# A helical minibinder for a bacterial hydrogenase maturation protease

The target, a hydrogenase maturation protease or one domain of it: MASDRVRLLALGNDLLADDAFGLLVAREARSALPDLDVVDAAAGGLGLLDLVLDADRLIVVDTLASRTAAPGTIHVVRDGEMQVAYGPSPHYTGLWEVLALGRALGLAVPKDVVIIAVEAADCTTVGGSMHPAVRGAVPEVVRLIGDLTTGR

The starting binder, 88 residues long: MSKEKIEKRAALALKLLEKLEKRYKNSNDPKDKRLRKIAKRIRRVLQKMLAGDDPEKKKEVEEDFKENPADQKALDAILTLDLEKLLQ

Modelled complex:
């Protein structure tokens, strides 16, 4: 049986305080999991299409600002039934629509998608620093990615 | 759905398909070329569907879907997507 291709898609913008979280996770994941296919980007909407193709499992890391949990809180969402409950994210908005578009066009979209969304305190301050609780979530998120890479 | 809402959705779908064609216009990657061809083919069918009550265009659409049945499914799916989120 051929091995499943797992991709980490880390979304973020390092100019916008906590919005840099995904990029920091990508850097740490590349170090800790050197065989993992890691893509980082500040993309959303249709711009995600090229980034999601040709993987069997897609792990998405992003922040959200639901304001219903403390900063640094980790949400793990499977099967795509979560978007309304977690509030807006500037990056994975439209992810499910992009996946549906890819399927409609007969493209090789992943059959298994997991979103790791971390509650942010501030994704809007240009040049702002990352909240300590958000930064503190990085090791656990990297551990979760490792577990998901091995099929857990 | 009102006629105005249907026309708006069709216009958004045309815009999406045109953006896909432009996005991959100059790529030599075989996957991108296939995507561009599919998007172009579906856009042309949608344009024929929007040509009103022209019987020749309706016949052409039927023949296009018979030749590429997956295109009919793809267009139906595209017309049900949240196209505003895709085009943001």
């Amino acid at each position: 049986m051929a091995s499943d291709r797992v991709r980490l898609l880390a979304l973020g913008n390092d100019l916008l305080a906590d919005d840099a979280f995904g990029l920091l996770v990508a850097r740490e994941a590349r170090s800790a999991l050197p065989d993992l296919d890691v893509v980082d980007a500040a993309a959303g909407g249709l711009g995600l299409l090229d980034l999601v193709l040709d993987a069997d499992r897609l792990i998405v890391v992003d922040t959200l600002a639901s304001r219903t949990a403390a900063p640094g809180t980790i949400h793990v969402v499977r099967d795509g039934e979560m978007q309304v409950a977690y509030g807006p994210s500037p990056h994975y908005t439209g992810l499910w629509e992009v996946l549906a578009l890819g399927r409609a066009l007969g493209l090789a979209v992943p059959k298994d998608v997991v979103i790791i969304a971390v509650e942010a305190a501030d994704c809007t301050t240009v040049g702002g620093s990352m909240h300590p609780a958000v930064r503190g979530a990085v090791p656990e998120v990297v551990r979760l990615i490792g577990d998901l890479t091995t099929g857990r | 759905m009102s006629k105005e809402k249907i026309e708006k959705r069709a216009a958004l779908a045309l815009k999406l398909l045109e953006k896909l064609e432009k996005r991959y216009k100059n790529s030599n990657d075989p996957k991108d070329k296939r995507l561009r061809k599919i998007a172009k083919r579906i856009r042309r069918v949608l344009q024929k569907m929007l040509a009103g009550d022209d019987p020749e265009k309706k016949k052409e659409v039927e023949e296009d879907f018979k030749e590429n049945p997956a295109d009919q499914k793809a267009l139906d799916a595209i017309l049900t997507l949240d196209l505003e989120k895709l085009l943001q």

The site on the target is a largely helical surface where Leu46, Leu49, Val98, Leu101, Ala104, Leu105 and Leu107 lie alongside the acidic Asp50, Asp54 and Glu97. At the start, binder Leu16, Leu20, Leu35, Ala74, Ile78, Leu81 and Leu86 cover nonpolar residues, while binder Arg23, Lys31 and Lys85 pair with the three acids. All structures and binding outcomes here are computed, and none has been tested by experiment. Mutations always refer to the binder, and each round is compared with the current lead, initially the starting design.

Round 1. K19F+D82A is predicted to weaken binding sharply. Binder Lys19, in helix 1, only grazes target Leu46, and the loop residue Asp82 sits against the like-charged target Glu97. Adding a nonpolar ring and removing a repulsion both look reasonable, but the variant has no reliable modelled pose, and the old contacts do not explain why.

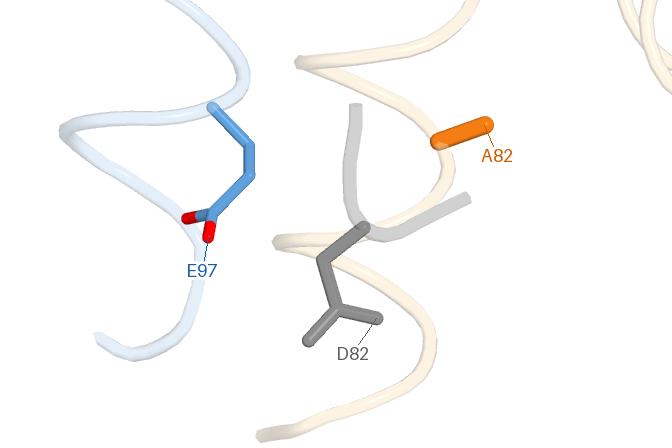
D82A near target Glu97, laid onto the earlier design's pose, with the old side chain gray, the new one orange and target residues blue. Each close-up shows one of several predicted models, with close polar atoms joined by dashes; the text goes by what most predictions agree on, which may be fewer bonds.

Round 2. D29R+K31R comes out ahead in the prediction and becomes the current lead. In binder helix 2, Lys31 pairs only with target Asp54, whereas Arg31 forms salt bridges to both Asp50 and Asp54 and rests on Leu107. Arginine's broad charged group is well suited to spanning two carboxylates. Binder loop position 29 has no lasting contact in either form, though its charge reversal may also suit this acidic patch.

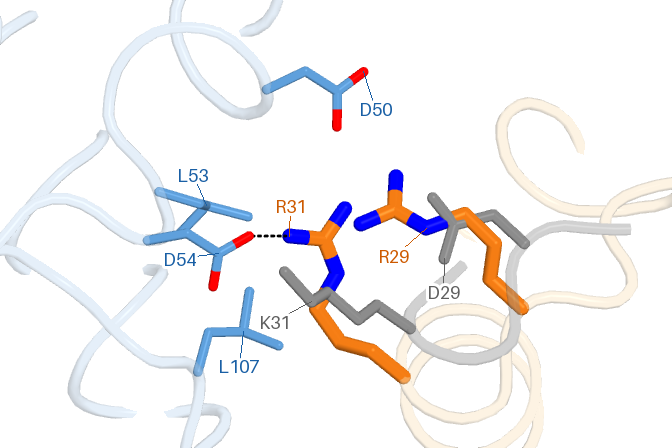
K31R and D29R with target Asp50, Leu53, Asp54 and Leu107.

Round 3. L16A+K85R is expected to hurt. Binder Leu16 lies against target Leu46 and Leu101, but alanine scarcely reaches the first and loses the second. In binder helix 5, Arg85 touches target Thr93, Gly94 and Glu97 without keeping lysine's salt bridge to Glu97. Either loss could outweigh the contacts gained elsewhere.

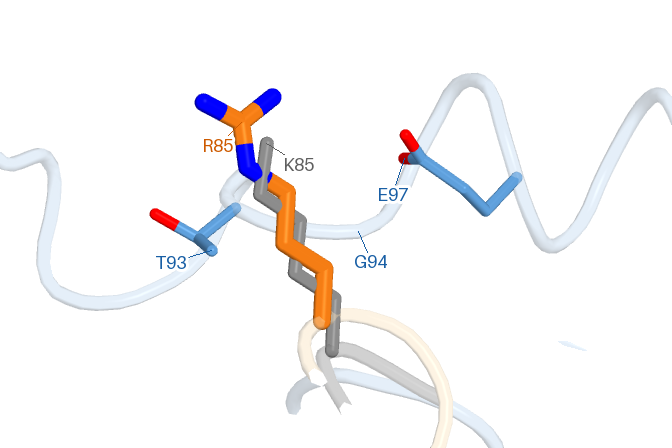
K85R with target Thr93, Gly94 and Glu97.

Round 4. For L86Y+Q88N, the predicted effect is strongly negative. Binder Leu86 sits against target Glu97 and Val98 and shares a backbone hydrogen bond with Leu46, while the terminal Gln88 touches target Gly45. Tyrosine may be too bulky for this spot, but the variant gives no trustworthy pose in which to check.

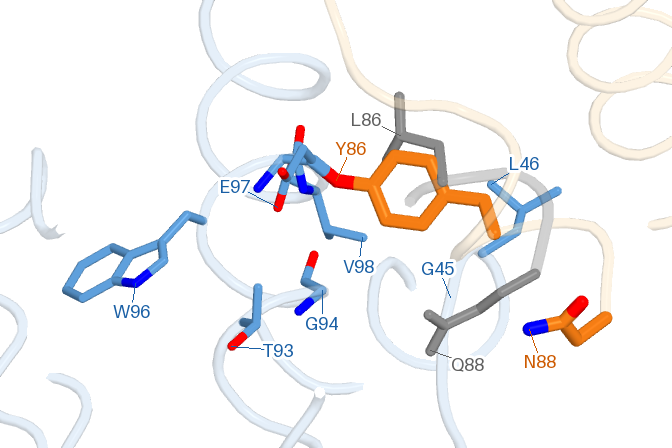
L86Y and Q88N with target Gly45, Leu46, Glu97 and Val98.

Round 5. L17M+I38L is predicted to strengthen binding, and both mutations are carried forward. In binder helix 2, Ile38 only brushes target Leu105, while Leu38, branching farther from the backbone, settles against it. Binder Leu81 also gains target Ala100, and binder Leu86 gains target Leu101. Position 17 makes no lasting target contact, so any contribution from methionine is probably indirect.

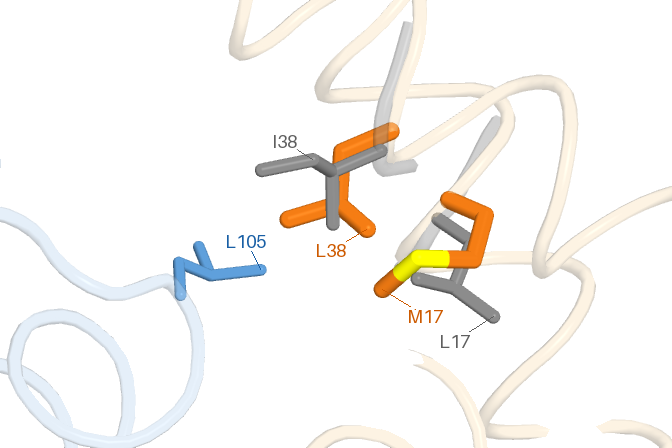
I38L and L17M with target Leu105.

Round 6. L20H+Y24F+L38I comes out far behind in the prediction. Binder His20 still meets target Leu46, but offers a polar ring to a nonpolar partner. Binder Phe24 stays against target Asp50 without the hydroxyl that hydrogen-bonds to it. Ile38 keeps the contact with target Leu105, while binder Leu16 loses target Leu101. The helix 1 changes are plausible causes, though neither is tested alone.

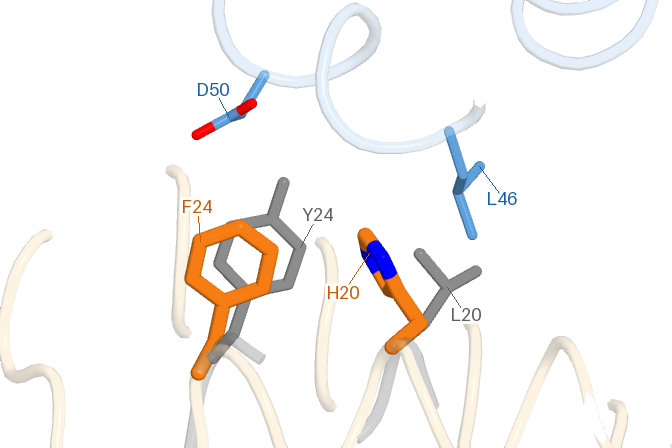
L20H and Y24F with target Leu46 and Asp50, the old binder laid onto the new pose.

Round 7. L16M+I78T+L86Q is expected to hurt badly. All three original binder residues contact target Leu101, and no dependable pose emerges once they are replaced. Threonine and glutamine bring polar groups to this nonpolar cluster, where burying them is likely to be costly.

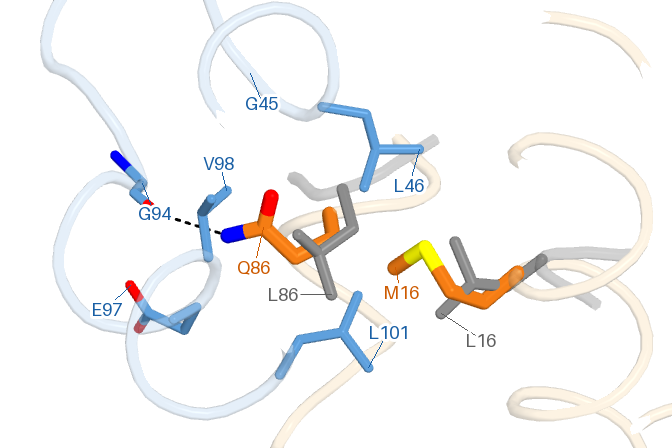
L86Q and L16M with target Leu46, Glu97, Val98 and Leu101.

Round 8. The predicted effect of L16I+L35F+A74E is large and negative. Binder Phe35 extends leucine's contact with target Leu105 to Leu49 and Leu107, but binder Ile16 loses target Leu101. In binder helix 4, Glu74 places a charge against the nonpolar target Ala104. Wider contact at one position apparently cannot rescue the combination.

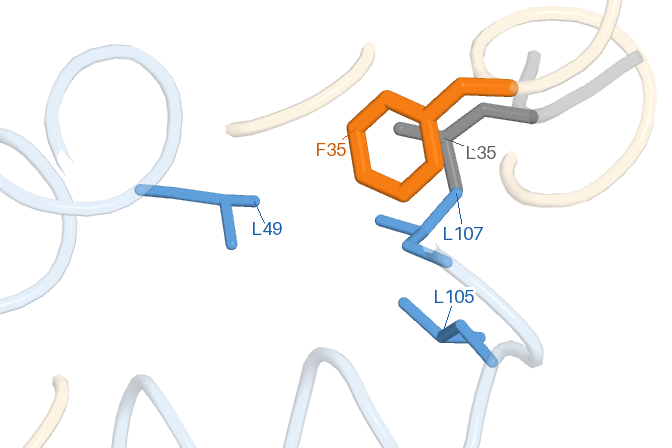
L35F with target Leu49, Leu105 and Leu107.

Round 9. L35I+I78V leaves predicted binding about the same, and the current lead stands. Binder residue 35 trades target Leu105 for Leu107. The shorter binder Val78 leaves target Leu101 and only skims Ala104 and Leu105. Binder Leu16 loses target Leu101 here too, so that loss alone need not be damaging.

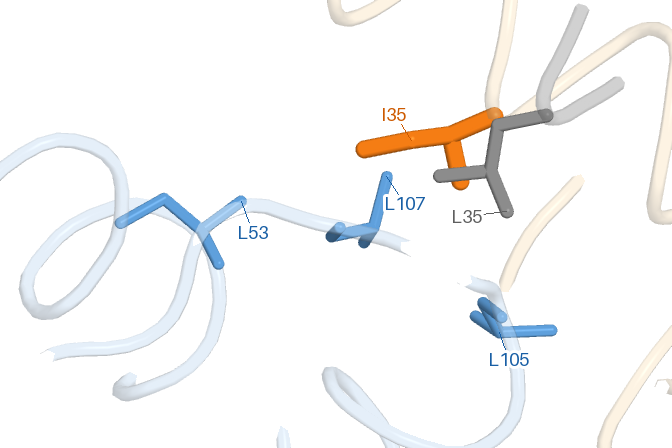
L35I with target Leu53, Leu105 and Leu107.

Round 10. D32G+L35I+A74S is expected to help and becomes the current lead. The pose shifts, and binder Ile35 lies against target Leu49, Asp50 and Leu53 instead of Leu105. Binder Ser74 replaces a faint touch on target Ala104 with a hydrogen bond to its backbone. Binder Tyr24 gains hydrogen bonds to the backbone of target Leu46 and Asp50, although binder Arg23 loses its salt bridge to Asp50 and binder Arg31 nears the like-charged target Arg7. Gly32 makes no lasting contact, but removing an acid may ease helix 2's approach to an acidic surface. L35I brought no gain in round 9, so context probably matters.

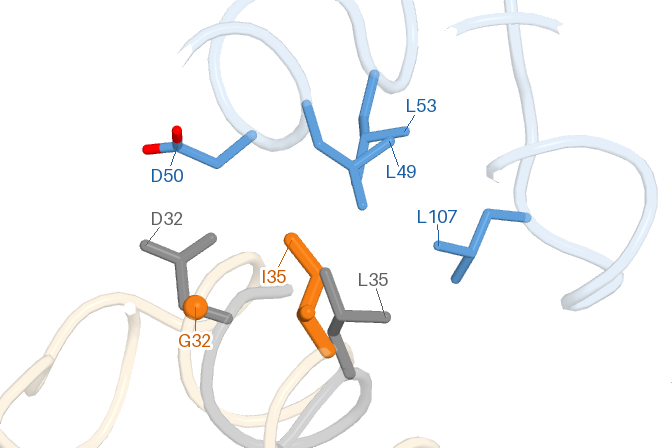
L35I and D32G with target Leu49, Asp50, Leu53 and Leu107, the old binder laid onto the new pose.

Round 11. L16E+L20W+S74M is predicted to weaken binding greatly. Binder Glu16 loses both target Leu46 and Leu101, as might be expected of a charge facing leucines. The bulky binder Trp20 keeps target Leu46 and Leu49 but exchanges Leu101 for Gly47. Binder Met74 touches target Leu105 in place of serine's hydrogen bond. The pose moves again, costing binder Tyr24 both of its bonds to the target backbone.

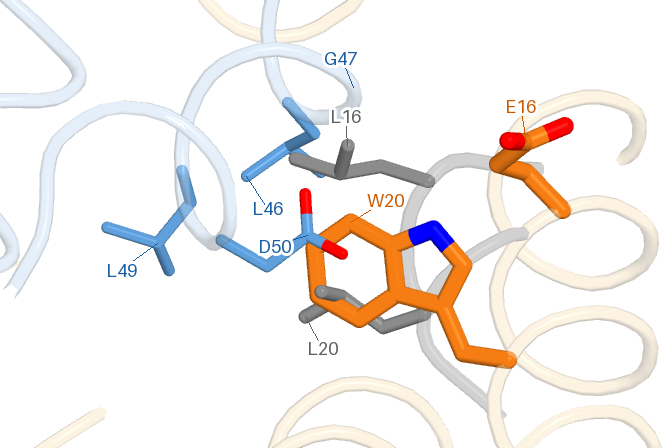
L20W and L16E with target Leu46, Gly47, Leu49 and Asp50, the old binder laid onto the new pose.

Round 12. With R31K+K85E, the prediction is essentially unchanged, and neither mutation is kept. Binder Lys31 remains near target Arg7 and hydrogen-bonds to the backbone of target Leu53. Binder Glu85 gives up salt bridges to target Glu81 and Glu97 and faces Glu97 with a like charge. Either those bridges matter little, or Lys31 compensates.

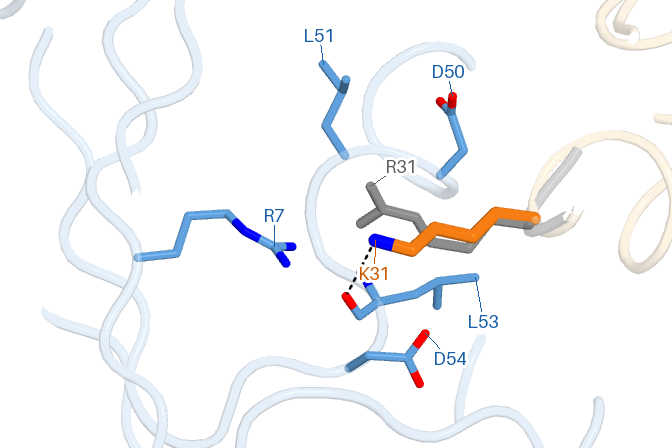
R31K with target Arg7, Asp50, Leu53 and Asp54.

Round 13. R31M+K85H comes out behind in the prediction. Binder Met31 stays against target Asp50 and Leu53 and removes the repulsion with Arg7, while binder His85 touches target Glu97 without a salt bridge. Binder Ile35 loses target Leu53, and binder Leu38 loses target Leu105. Since round 12 tolerates losing the bridges at 85, the missing positive charge at 31 is a reasonable suspect.

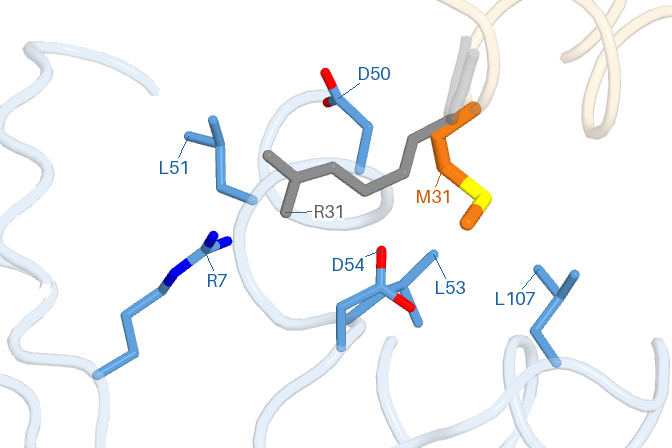
R31M with target Arg7, Asp50, Leu53, Asp54 and Leu107.

Round 14. R31M+K85Q+L86I also has a negative predicted effect. Binder Met31 behaves as before, and binder Ile35 again loses target Leu53. Binder Gln85 replaces two salt bridges with a hydrogen bond to target Glu97. Binder Ile86 keeps Glu97 but loses target Val98 and Leu101, suggesting that isoleucine lacks leucine's reach here.

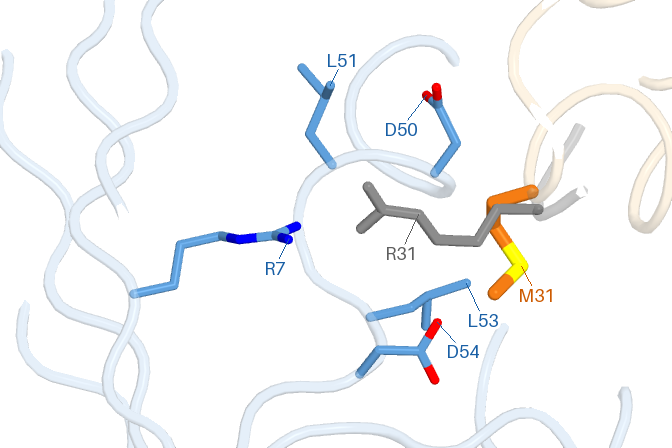
R31M with target Arg7, Asp50, Leu53 and Asp54.

Round 15. S74A+A77G is expected to make little difference and is not adopted. Binder Ala74 loses the hydrogen bond to target Ala104, and binder Gly77 retains only a trace of alanine's contact with that residue. This edge of helix 4 seems to contribute little, so the serine bond is unlikely to explain round 10 by itself.

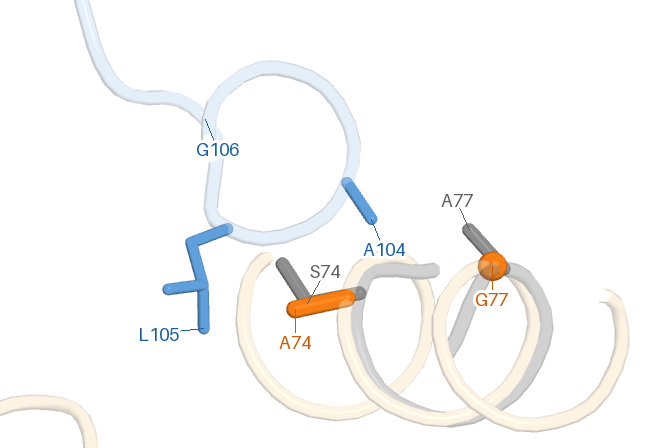
S74A and A77G with target Ala104, Leu105 and Gly106.

Round 16. A77K+I78R+L86M falls far behind in the prediction. Two long, charged side chains replace nonpolar binder residues facing target Ala104 and Leu105, and methionine replaces the leucine that meets target Glu97, Val98 and Leu101. No credible pose results, so crowding or buried charge remains a conjecture.

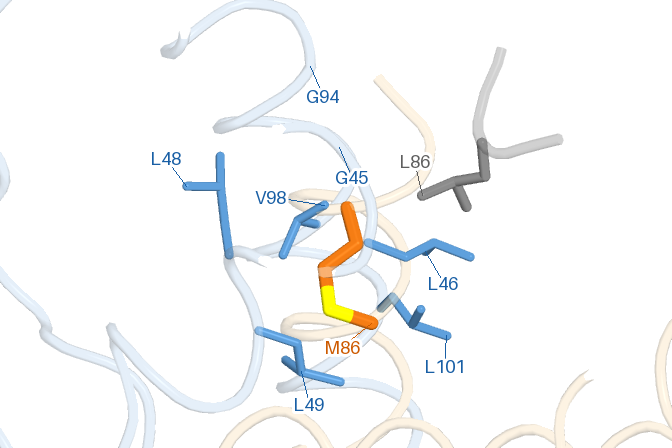
L86M with target Leu46, Leu49, Val98 and Leu101, laid onto the earlier design's pose.

The best design is the lead from round 10, carrying L17M+D29R+K31R+D32G+L35I+I38L+A74S. It has a confidently modelled interface and is predicted to bind far better than the start.

Its sequence: MSKEKIEKRAALALKLMEKLEKRYKNSNRPRGKRIRKLAKRIRRVLQKMLAGDDPEKKKEVEEDFKENPADQKSLDAILTLDLEKLLQ

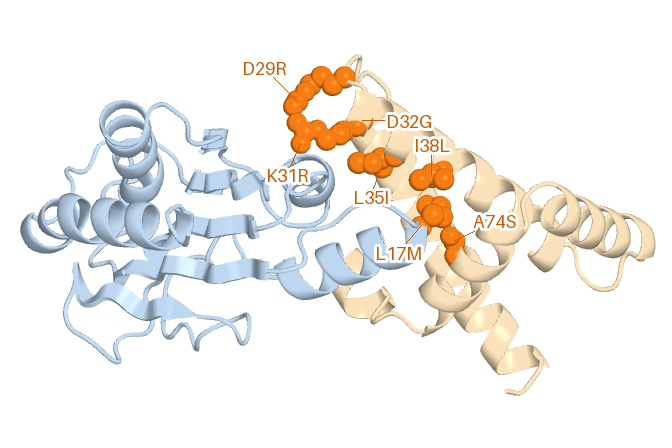
The whole final complex, with the target pale blue, the binder pale orange and side chains that differ from the start as orange spheres.

For this target, the predictions favor aliphatic side chains over the nonpolar patch. Binder Leu16, Leu20, Leu81 and Leu86 together cover target Leu46, Leu49, Val98 and Leu101, while binder Ile35 meets target Leu49 and Leu53, and binder Leu38 meets target Leu105 and Leu107. Every variant replacing Leu16, Leu20 or Leu86 is predicted to bind less well, although each carries other mutations too.

Around target Asp50 and Asp54, the predictions favor hydrogen-bond donors and positive charge. Binder Tyr24 bonds to Asp50 and the nearby backbone, binder Arg29 and Arg34 end up paired with Asp50 and Asp54 respectively, and binder position 31 fares better with arginine or lysine than with methionine. The salt bridges of binder Lys85 appear less essential, and small residues suffice at binder positions 74 and 77. The changes to avoid, judging from these combined mutations, are polar or bulky replacements for the central leucines, loss of the Tyr24 hydroxyl, and long or charged side chains facing target Ala104 and Leu105.